The starting design was an antibody Fv against a paired amphipathic helix protein from Trifolieae, possibly a single domain of it. All structures and binding outcomes here were computed, not measured.

Target: MKRIYADRPVIDHAYVSEYMHKLKDRFLNAPHVFPSFINIVSSYLHGEKSFDVVIREVGLLFEGNGDDLIDELNNWFSS

Starting design: VH: EVQLVESGGGLVQPKGSLKLSCAASGFTLSRRFMNWVRQAPGKGLEWVARITSIYVDYVTYYADSVKDRFTISRDDSQSMLYLQMNNLKTEDTAMYYCVRNTPPYWGQGTSVTVSS VL: DIQMTQSPASLSASVGETVTITCRASGNVYGQVAWFQQKQGKSPQLLVYNTNKLGDGVPSRFSGSGSGTQYSLKINSLQPEDFGSYYCQHNSLSLWTFGGGTKLEIK

Folding the sequences together gives this model.
């Protein structure tokens, strides 16, 4: 896992809430994306998948429309 | 402030080679998808190539028109994106733009002319 | 691959008029459509992304709409600085696809 030490955001409830709102809004017209994202993240939280697998699966789910959101997810899960 | 500065364009003969560079600042290059887009004189925009981010293993994609002739690459330590162009053809004559994928940000472009 | 068919190819309008440019996708693009403006001799700049979200600093007289395969850019109360070329774009994992462009000229 590659870590970025400089200029990390504070990860709190507001950060997570804003991320979820941004994600839902980005894929409003692709309604399968948000439920699939929740399933993938749940697999990580329950110890079923590694972080690297989750990031890759989320990357494929977002296709080319969420490369910024994948980066922000790394900040969240690395806290 | 985000900046993308392309360089390396010029005049080259058919079947020749040229390497374009794009210096990136204001964001971490490795953490975003990057694209090259070209525009022939008086024509529209044509996507050329993409390299993904470190999070999805730096996978590369190419337009059919340039596949096997062009190679997109990056040097994250120097914050540089490249386009190696081989076996150039007159139809490759265009302004070449370096473009961040999301959110989109365009460089100013570098001109490539392929002519006898 | 998705094709983006943009119309019209050229358009003449007067300052103060409202114009609409359209893009039809060859398949469902799930709202992943952006619009770019390119003024003569300059690089393209983002206007609209994700169908209807304005880019930073873009005047509110620009608006986007659409769903499925049909998308539009509307410019209300056309200003002198708005003429130039406009491109729609679809973004997927492997590629970008641009419409053919619309040249907007002032009468």
């Amino acid at each position: 896992m590659k870590r970025i030490y400089a200029d990390r955001p504070v990860i709190d409830h507001a950060y997570v809430s804003e991320y979820m709102h941004k994600l839902k809004d980005r894929f409003l017209n692709a309604p399968h994306v948000f439920p699939s994202f929740i399933n993938i993240v749940s697999s990580y939280l329950h110890g079923e998948k590694s972080f690297d697998v989750v990031i890759r699966e989320v990357g494929l789910l977002f296709e080319g429309n969420g490369d910024d959101l994948i980066d922000e997810l790394n900040n969240w899960f690395s806290s | 402030e985000v900046q993308l500065v392309e360089s390396g364009g010029g005049l080259v003969q058919p079947k020749g080679s040229l390497k374009l560079s794009c210096a990136a600042s204001g964001f971490t290059l490795s953490r975003r998808f990057m694209n090259w887009v070209r525009q022939a004189p008086g024509k529209g925009l044509e996507w050329v190539a993409r390299i993904t981010s470190i999070y999805v293993d730096y996978v590369t994609y190419y337009a059919d028109s340039v596949k096997d002739r062009f190679t997109i690459s990056r040097d994250d330590s120097q914050s540089m994106l490249y386009l190696q162009m081989n076996n150039l053809k007159t139809e490759d004559t265009a302004m070449y733009y370096c473009v961040r994928n999301t959110p989109p940000y365009w460089g100013q472009g570098t001109s490539v002319t392929v002519s006898s | 691959d998705i094709q983006m068919t943009q119309s019209p190819a050229s358009l003449s309008a007067s300052v103060g008029e409202t114009v609409t440019i359209t893009c039809r996708a060859s398949g469902n693009v799930y709202g992943q459509v952006a619009w770019f403006q390119q003024k003569q001799g300059k690089s393209p700049q983002l206007l609209v992304y994700n169908t209807n979200k304005l880019g930073d600093g873009v005047p509110s007289r620009f608006s986007g709409s659409g769903s499925g395969t049909q998308y539009s850019l509307k410019i209300n109360s056309l200003q002198p600085e708005d003429f130039g070329s406009y491109y729609c774009q679809h973004n997927s994992l492997s590629l970008w696809t641009f419409g053919g462009g619309t040249k907007l000229e002032i009468k």

Numbering is sequential along each chain. H: and L: mark the binder's heavy and light chains, and unprefixed residues are the target's.

The Fv straddled the Glu63–Gly66 loop. The heavy chain met the flanking helices, with salt bridges to Arg56 and Asp71, while the light chain reached across to Asp25–Ala30.

## Trial 1

In H:V56E/N101K, the valine had rested on Gly59, and the asparagine had hydrogen-bonded to Asp67 and the Gly64 backbone. The pair was predicted to weaken binding severely. No reliable pose emerged, though lysine may have been too long to fit against the loop.

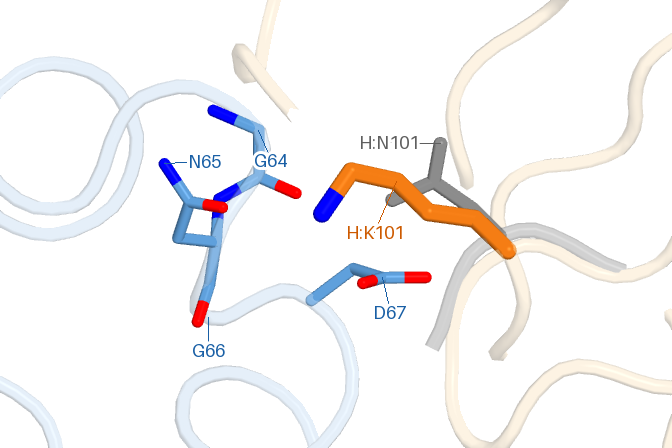
H:N101K overlaid on the earlier pose near Gly64 and Asp67, with the old side chain gray, the new orange and target residues blue. In every panel, a dashed line is a polar contact in that particular model; the discussion ignores those that don't recur across predictions.

## Trial 2

H:F33V with L:Y30G/N50L/L93E replaced contacts with Gly64 and Asp67, Ala30, the Asp25–Arg26 backbone, and Glu63, respectively. The computed call was weaker binding than the starting design. L:Leu50 could not make the backbone hydrogen bonds, and L:Glu93 put like charges together at Glu63, both plausible costs.

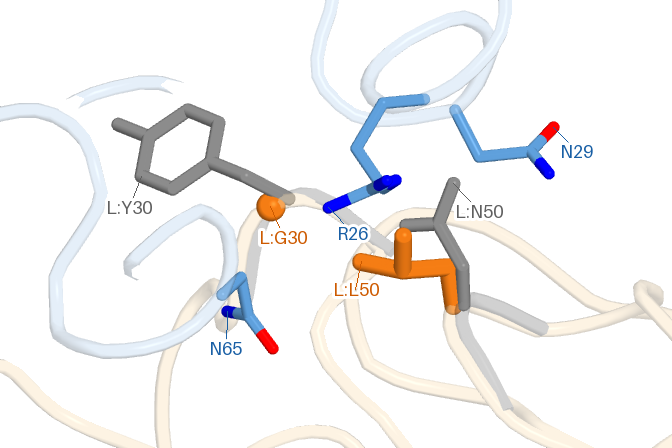
L:N50L/Y30G near Arg26, Asn29 and Asn65, with the old binder overlaid on the new pose.

## Trial 3

H:F33Y/N101T with L:Y30N/L93A changed the heavy-chain contacts to Gly64 and Asp67 and the light-chain contacts to Ala30 and Glu63. In the model, this appeared to impair binding. H:Tyr33 reached Glu63, but H:Thr101 and H:Thr102 made no hydrogen bonds to Asp67, perhaps an uncompensated loss.

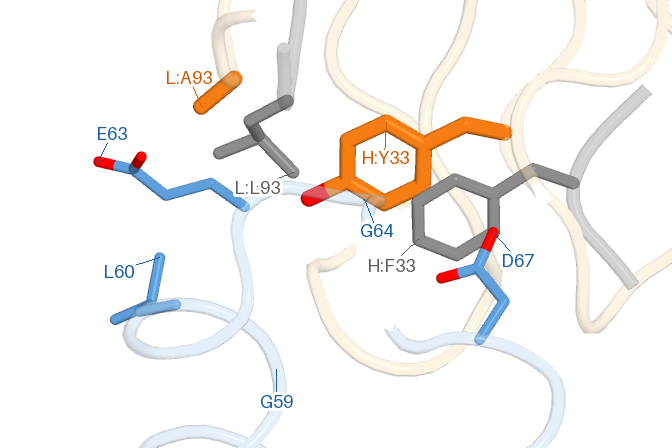
H:F33Y and L:L93A beside Glu63, Gly64 and Asp67.

## Trial 4

H:R32W/T52S with L:V29I/Y30N altered an arginine paired with Asp71, two residues without steady contacts, and the tyrosine on Ala30. The set was predicted to be roughly neutral for binding. H:Trp32 lay along Asp67, Asp68 and Asp71, so packing may have substituted for the salt bridge.

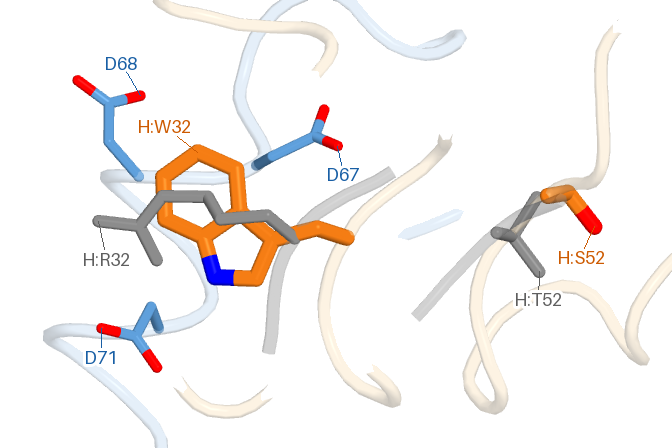
H:R32W/T52S with Asp67, Asp68 and Asp71.

## Trial 5

H:N101T with L:Y30N/G31S/Q32F changed residues touching Gly64 and Asp67, Ala30, Asn29 (faintly) and Asn65, respectively. The modelled binder performed much like the current lead, still the starting design. L:Phe32 packed against Phe27, Ala30 and Asn65, possibly offsetting lost hydrogen bonds to Asn65 and Asp67.

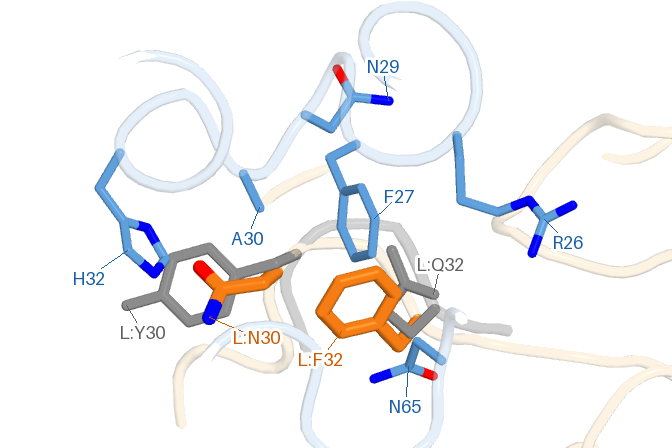
L:Q32F/Y30N near Phe27, Ala30 and Asn65.

## Trial 6

H:N101Y with L:S92G replaced the asparagine bonded to Gly64 and Asp67 and a serine grazing Glu63 and Gly64. The target was expected to find this a far looser partner. As with lysine at H:101, no dependable pose formed, suggesting little room there.

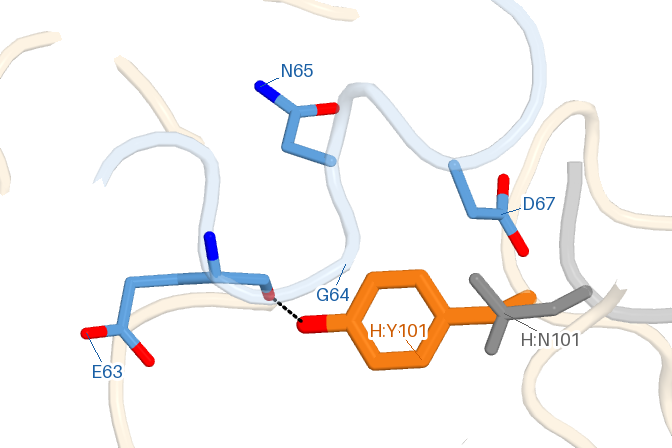
H:N101Y beside Gly64, Asn65 and Asp67.

## Trial 7

H:F33Y/Y55F added a hydroxyl to the ring on Gly64 and Asp67, and removed one that had bonded to Asp71 and Asn74. The pair was predicted to strengthen binding and became the current lead. H:Tyr33 kept its backbone bond to Asp67, and H:Phe55 still packed on Ile55, Ile70, Asp71 and Asn74. A nonpolar ring may have suited the isoleucines, though neither mutation was tested alone.

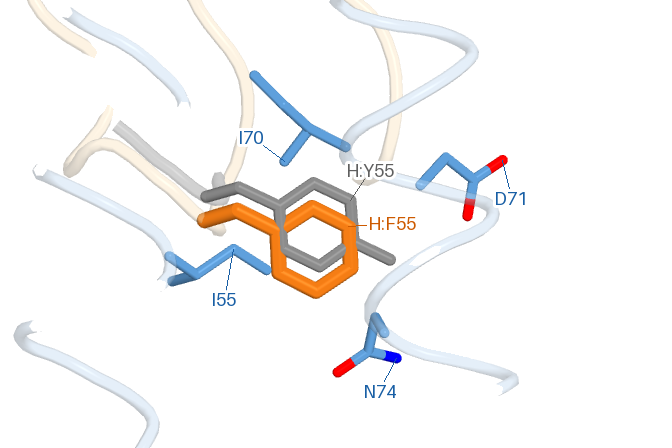
H:Y55F against Ile55, Ile70, Asp71 and Asn74.

## Trial 8

In L:Q32W/K53R, the glutamine had lain against Asn65 and the lysine had paired with Asp25. The computed call was improved binding, and both mutations were carried forward. L:Arg53 preserved the salt bridge, while L:Trp32 spanned Asn65 and Phe27. That added aromatic packing was a likely contributor.

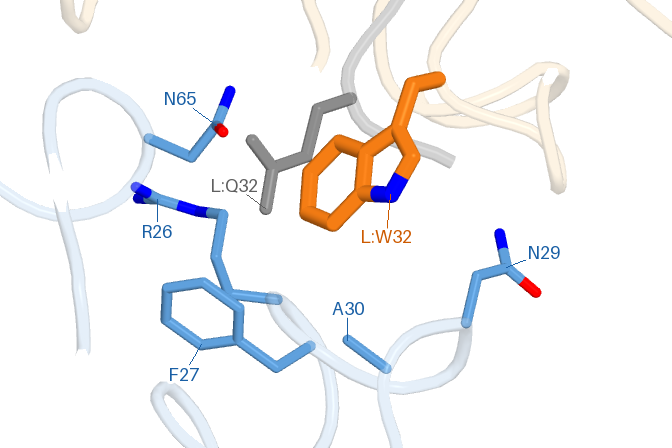
L:Q32W with Phe27, Ala30 and Asn65.

## Trial 9

H:N101T with L:S92N changed an asparagine now bonded only to the Gly64 backbone and a serine brushing Asn65. Modelled binding appeared to suffer. L:Asn92 added nothing, and H:Thr101 touched Gly64 without the hydrogen bond, which may have mattered in this background.

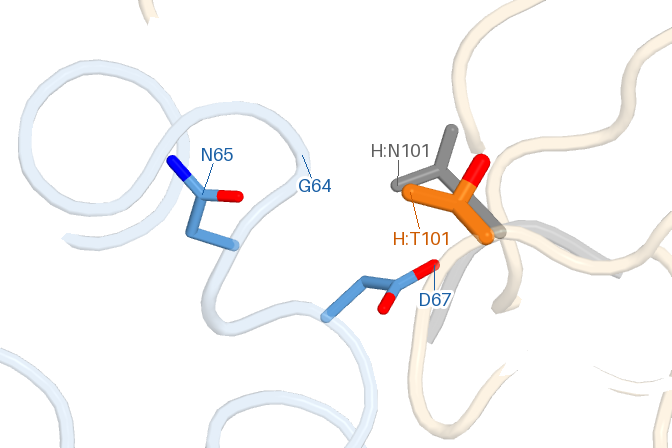
H:N101T near Gly64, Asn65 and Asp67.

## Trial 10

H:D57Y with L:R53K altered the salt-bridge partners of Arg56 and Asp25. The pair was predicted to be highly detrimental relative to the current lead. L:Lys53 kept its bridge, whereas H:Tyr57 merely packed on Arg56, making that lost charge pair the likelier cause.

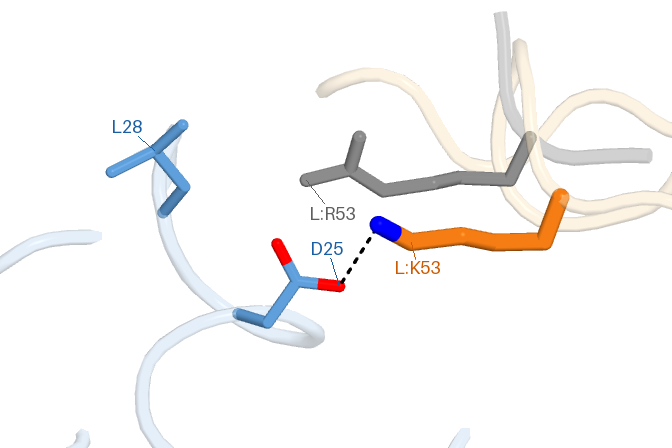
L:R53K beside Asp25 and Leu28.

## Trial 11

H:R32H with L:N91K replaced the arginine on Asp67, Asp68 and Asp71 and an asparagine skimming Asn65. In prediction, the binder fell far short of the current lead. L:Lys91 packed on Asn65, but H:His32 only grazed Asp67, apparently supplying neither arginine's charge pair nor a larger ring's coverage.

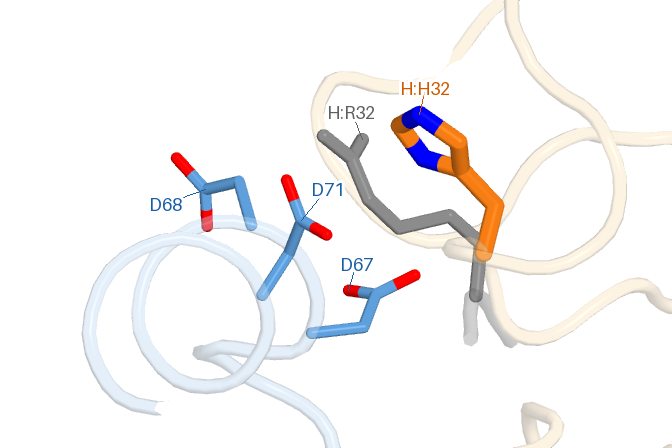
H:R32H facing Asp67, Asp68 and Asp71.

## Trial 12

H:F55H/D57E with L:Y30T/G31K changed the ring on Ile55, Ile70 and Asn74, the partner of Arg56, and two residues at Asn29. A much looser partner for the target was predicted. H:Glu57 kept the salt bridge and L:Lys31 packed on Asn29. H:His55 bonded to Asp71 but left Ile55, perhaps a poor trade for hydrophobic contact.

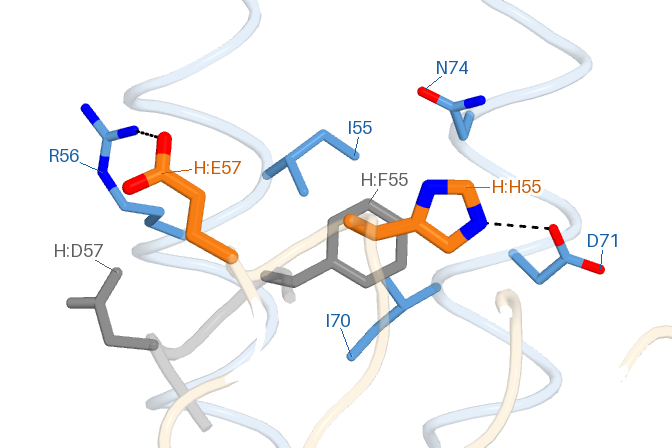
H:F55H/D57E near Ile55, Arg56, Ile70 and Asp71.

## Trial 13

H:F55I/N101G removed that same ring and the hydrogen bond to Gly64. Predicted binding weakened sharply. H:Ile55 reached only the target's Ile55, and H:Gly101 made no steady contact. Hydrophobicity without a ring's breadth may have been insufficient at H:55.

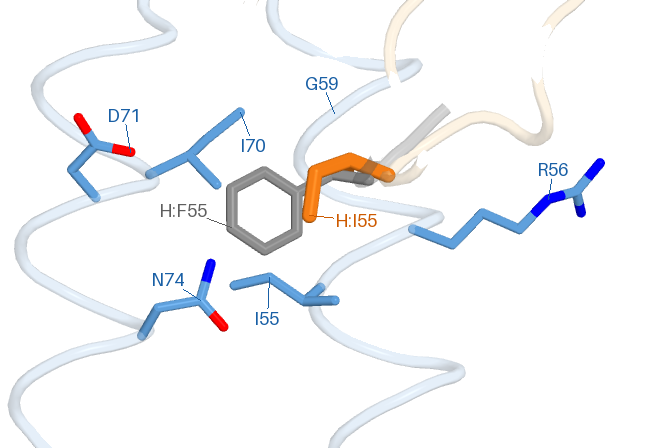
H:F55I with Ile55, Ile70 and Asn74.

## Trial 14

H:Y33H with L:L93F replaced the tyrosine covering Glu63, Gly64 and Asp67 and a leucine just reaching Glu63. The computed call was weaker binding than the current lead. H:His33 lost Glu63, although L:Phe93 packed on it and Gly64. Backbone bonds to Gly64 and Arg26 disappeared elsewhere, but the contacts offered no single explanation.

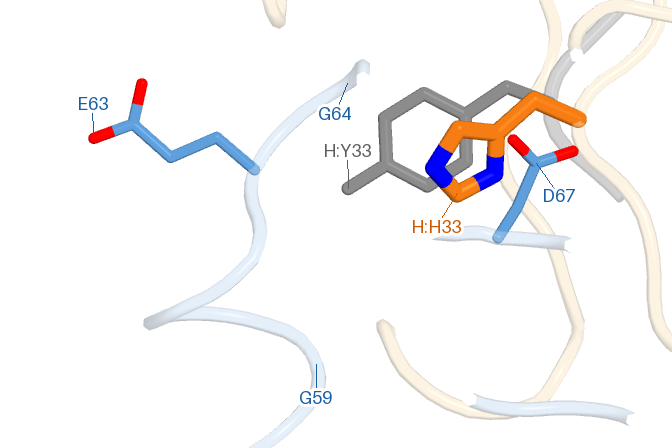
H:Y33H beside Glu63, Gly64 and Asp67.

## Trial 15

H:R32Y/F55Y/T102P with L:G31S changed the partner of Asp71, the ring on the isoleucines, a threonine bonded to Gly64, and a glycine near Asn29. The set appeared to impair modelled binding greatly. H:Tyr32 bonded to Asp71 and H:Tyr55 to Asn74. H:Pro102 packed along Asn65–Asp68, but both H:101 and H:102 lost their bonds to Gly64, possibly the main cost.

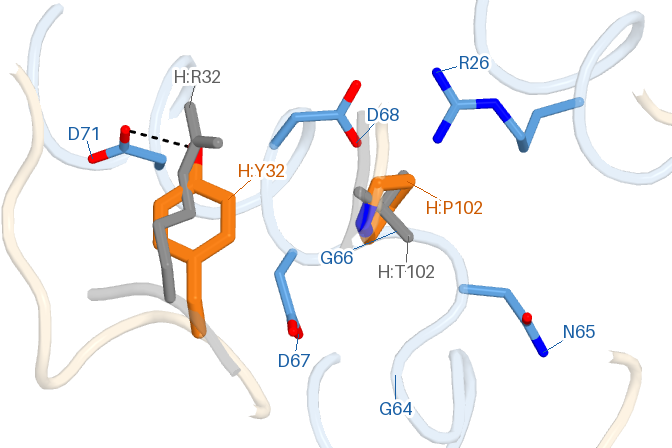
H:T102P/R32Y along Gly64–Asp68 and Asp71.

## Trial 16

H:R32Y/T102V with L:N91Y/L93I again changed the partners of Asp71 and Gly64, plus slight contacts with Asn65 and Glu63. This was predicted to be detrimental to binding. H:Tyr32 bonded to Asp71, and L:Tyr91 gained nothing. H:Val102 made a backbone bond with Asp68 but none with Gly64, hinting that threonine's hydroxyl was useful.

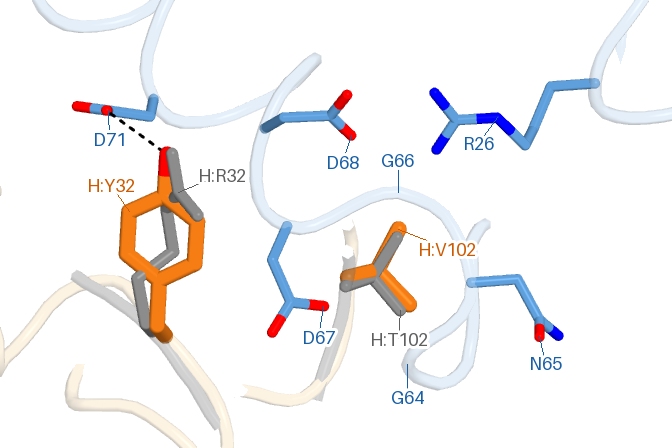
H:T102V/R32Y near Gly64, Asp68 and Asp71.

## Trial 17

H:R32Y with L:Y30N/S92N/L93A replaced the arginine paired with Asp71, a tyrosine backbone-bonded to Asn29, and marginal contacts with Asn65 and Glu63. The binder was predicted to outperform the current lead and took its place. H:Tyr32 covered Asp67, Asp68 and Asp71, bonding to the last, and L:Ala93 packed on Glu63. The new asparagines made little or no contact. Each mutation had also appeared in a losing set, so context evidently mattered, perhaps including the retained H:Thr102.

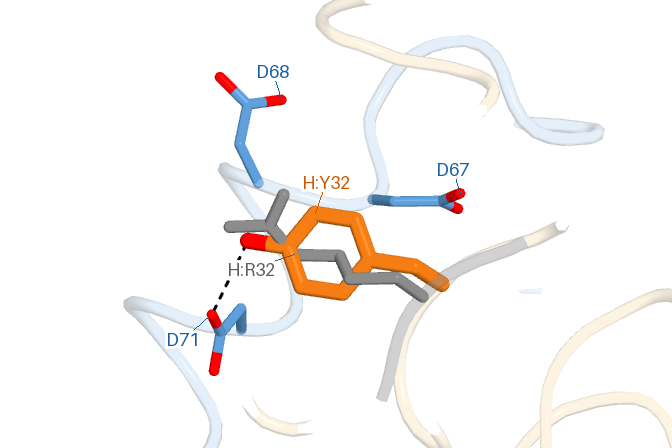
H:R32Y against Asp67, Asp68 and Asp71.

## Trial 18

H:N101T with L:V29I/R53H/W96F changed a residue bonded to Gly64, the partner of Asp25, and two positions without steady contacts. The target was expected to find this a tighter partner, and the set was kept. H:Thr101 scarcely touched Gly64, while L:His53 packed on and hydrogen-bonded to Asp25. L:Trp32 gained Ala30 and Glu63, so the still noncontacting L:Ile29 and L:Phe96 may have helped reseat it.

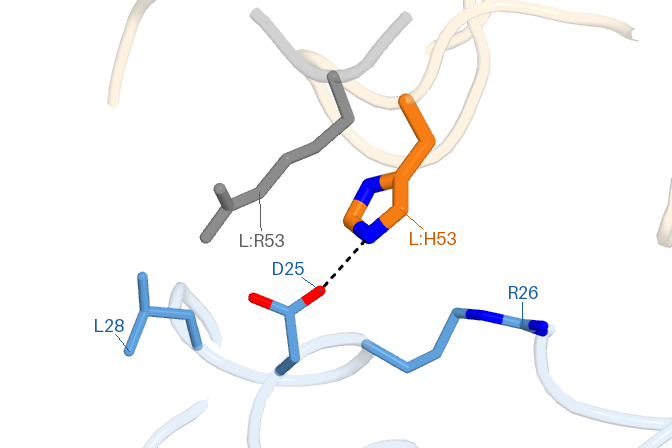
L:R53H near Asp25, Arg26 and Leu28.

## What the target favored

The design from trial 18 was the best overall, with a confidently modelled interface and much better predicted binding than the start.

Final design: VH: EVQLVESGGGLVQPKGSLKLSCAASGFTLSRYYMNWVRQAPGKGLEWVARITSIFVDYVTYYADSVKDRFTISRDDSQSMLYLQMNNLKTEDTAMYYCVRTTPPYWGQGTSVTVSS VL: DIQMTQSPASLSASVGETVTITCRASGNINGWVAWFQQKQGKSPQLLVYNTNHLGDGVPSRFSGSGSGTQYSLKINSLQPEDFGSYYCQHNNASLFTFGGGTKLEIK

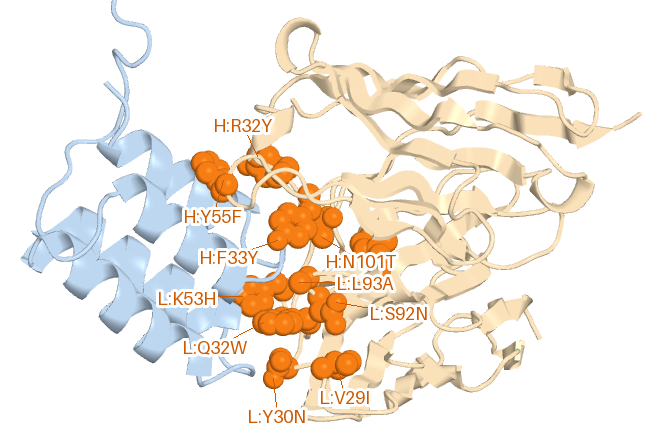
The final complex, with the target pale blue, the binder pale orange and side chains differing from the start as orange spheres.

Since mutations always came in groups, single-position preferences remain inferences. The predictions favored aromatic packing: phenylalanine at H:55 over Ile55 and Ile70, tryptophan at L:32 between Phe27 and Asn65, and tyrosines at H:32 and H:33 along the acidic stretch from Glu63 to Asp71.

Polar anchors accompanied the rings: H:Arg31 to Asp71, H:Asp57 to Arg56, and a hydrogen-bond donor at L:53 to Asp25. Small polar residues, H:Thr102 and L:Asn91, bonded to the exposed backbone around Gly64.

The predictions argued against bulk at H:101, acid at L:93 beside Glu63, nonpolar replacements at H:102, loss of the negative charge at H:57, and histidine or isoleucine in place of the larger rings on the heavy chain.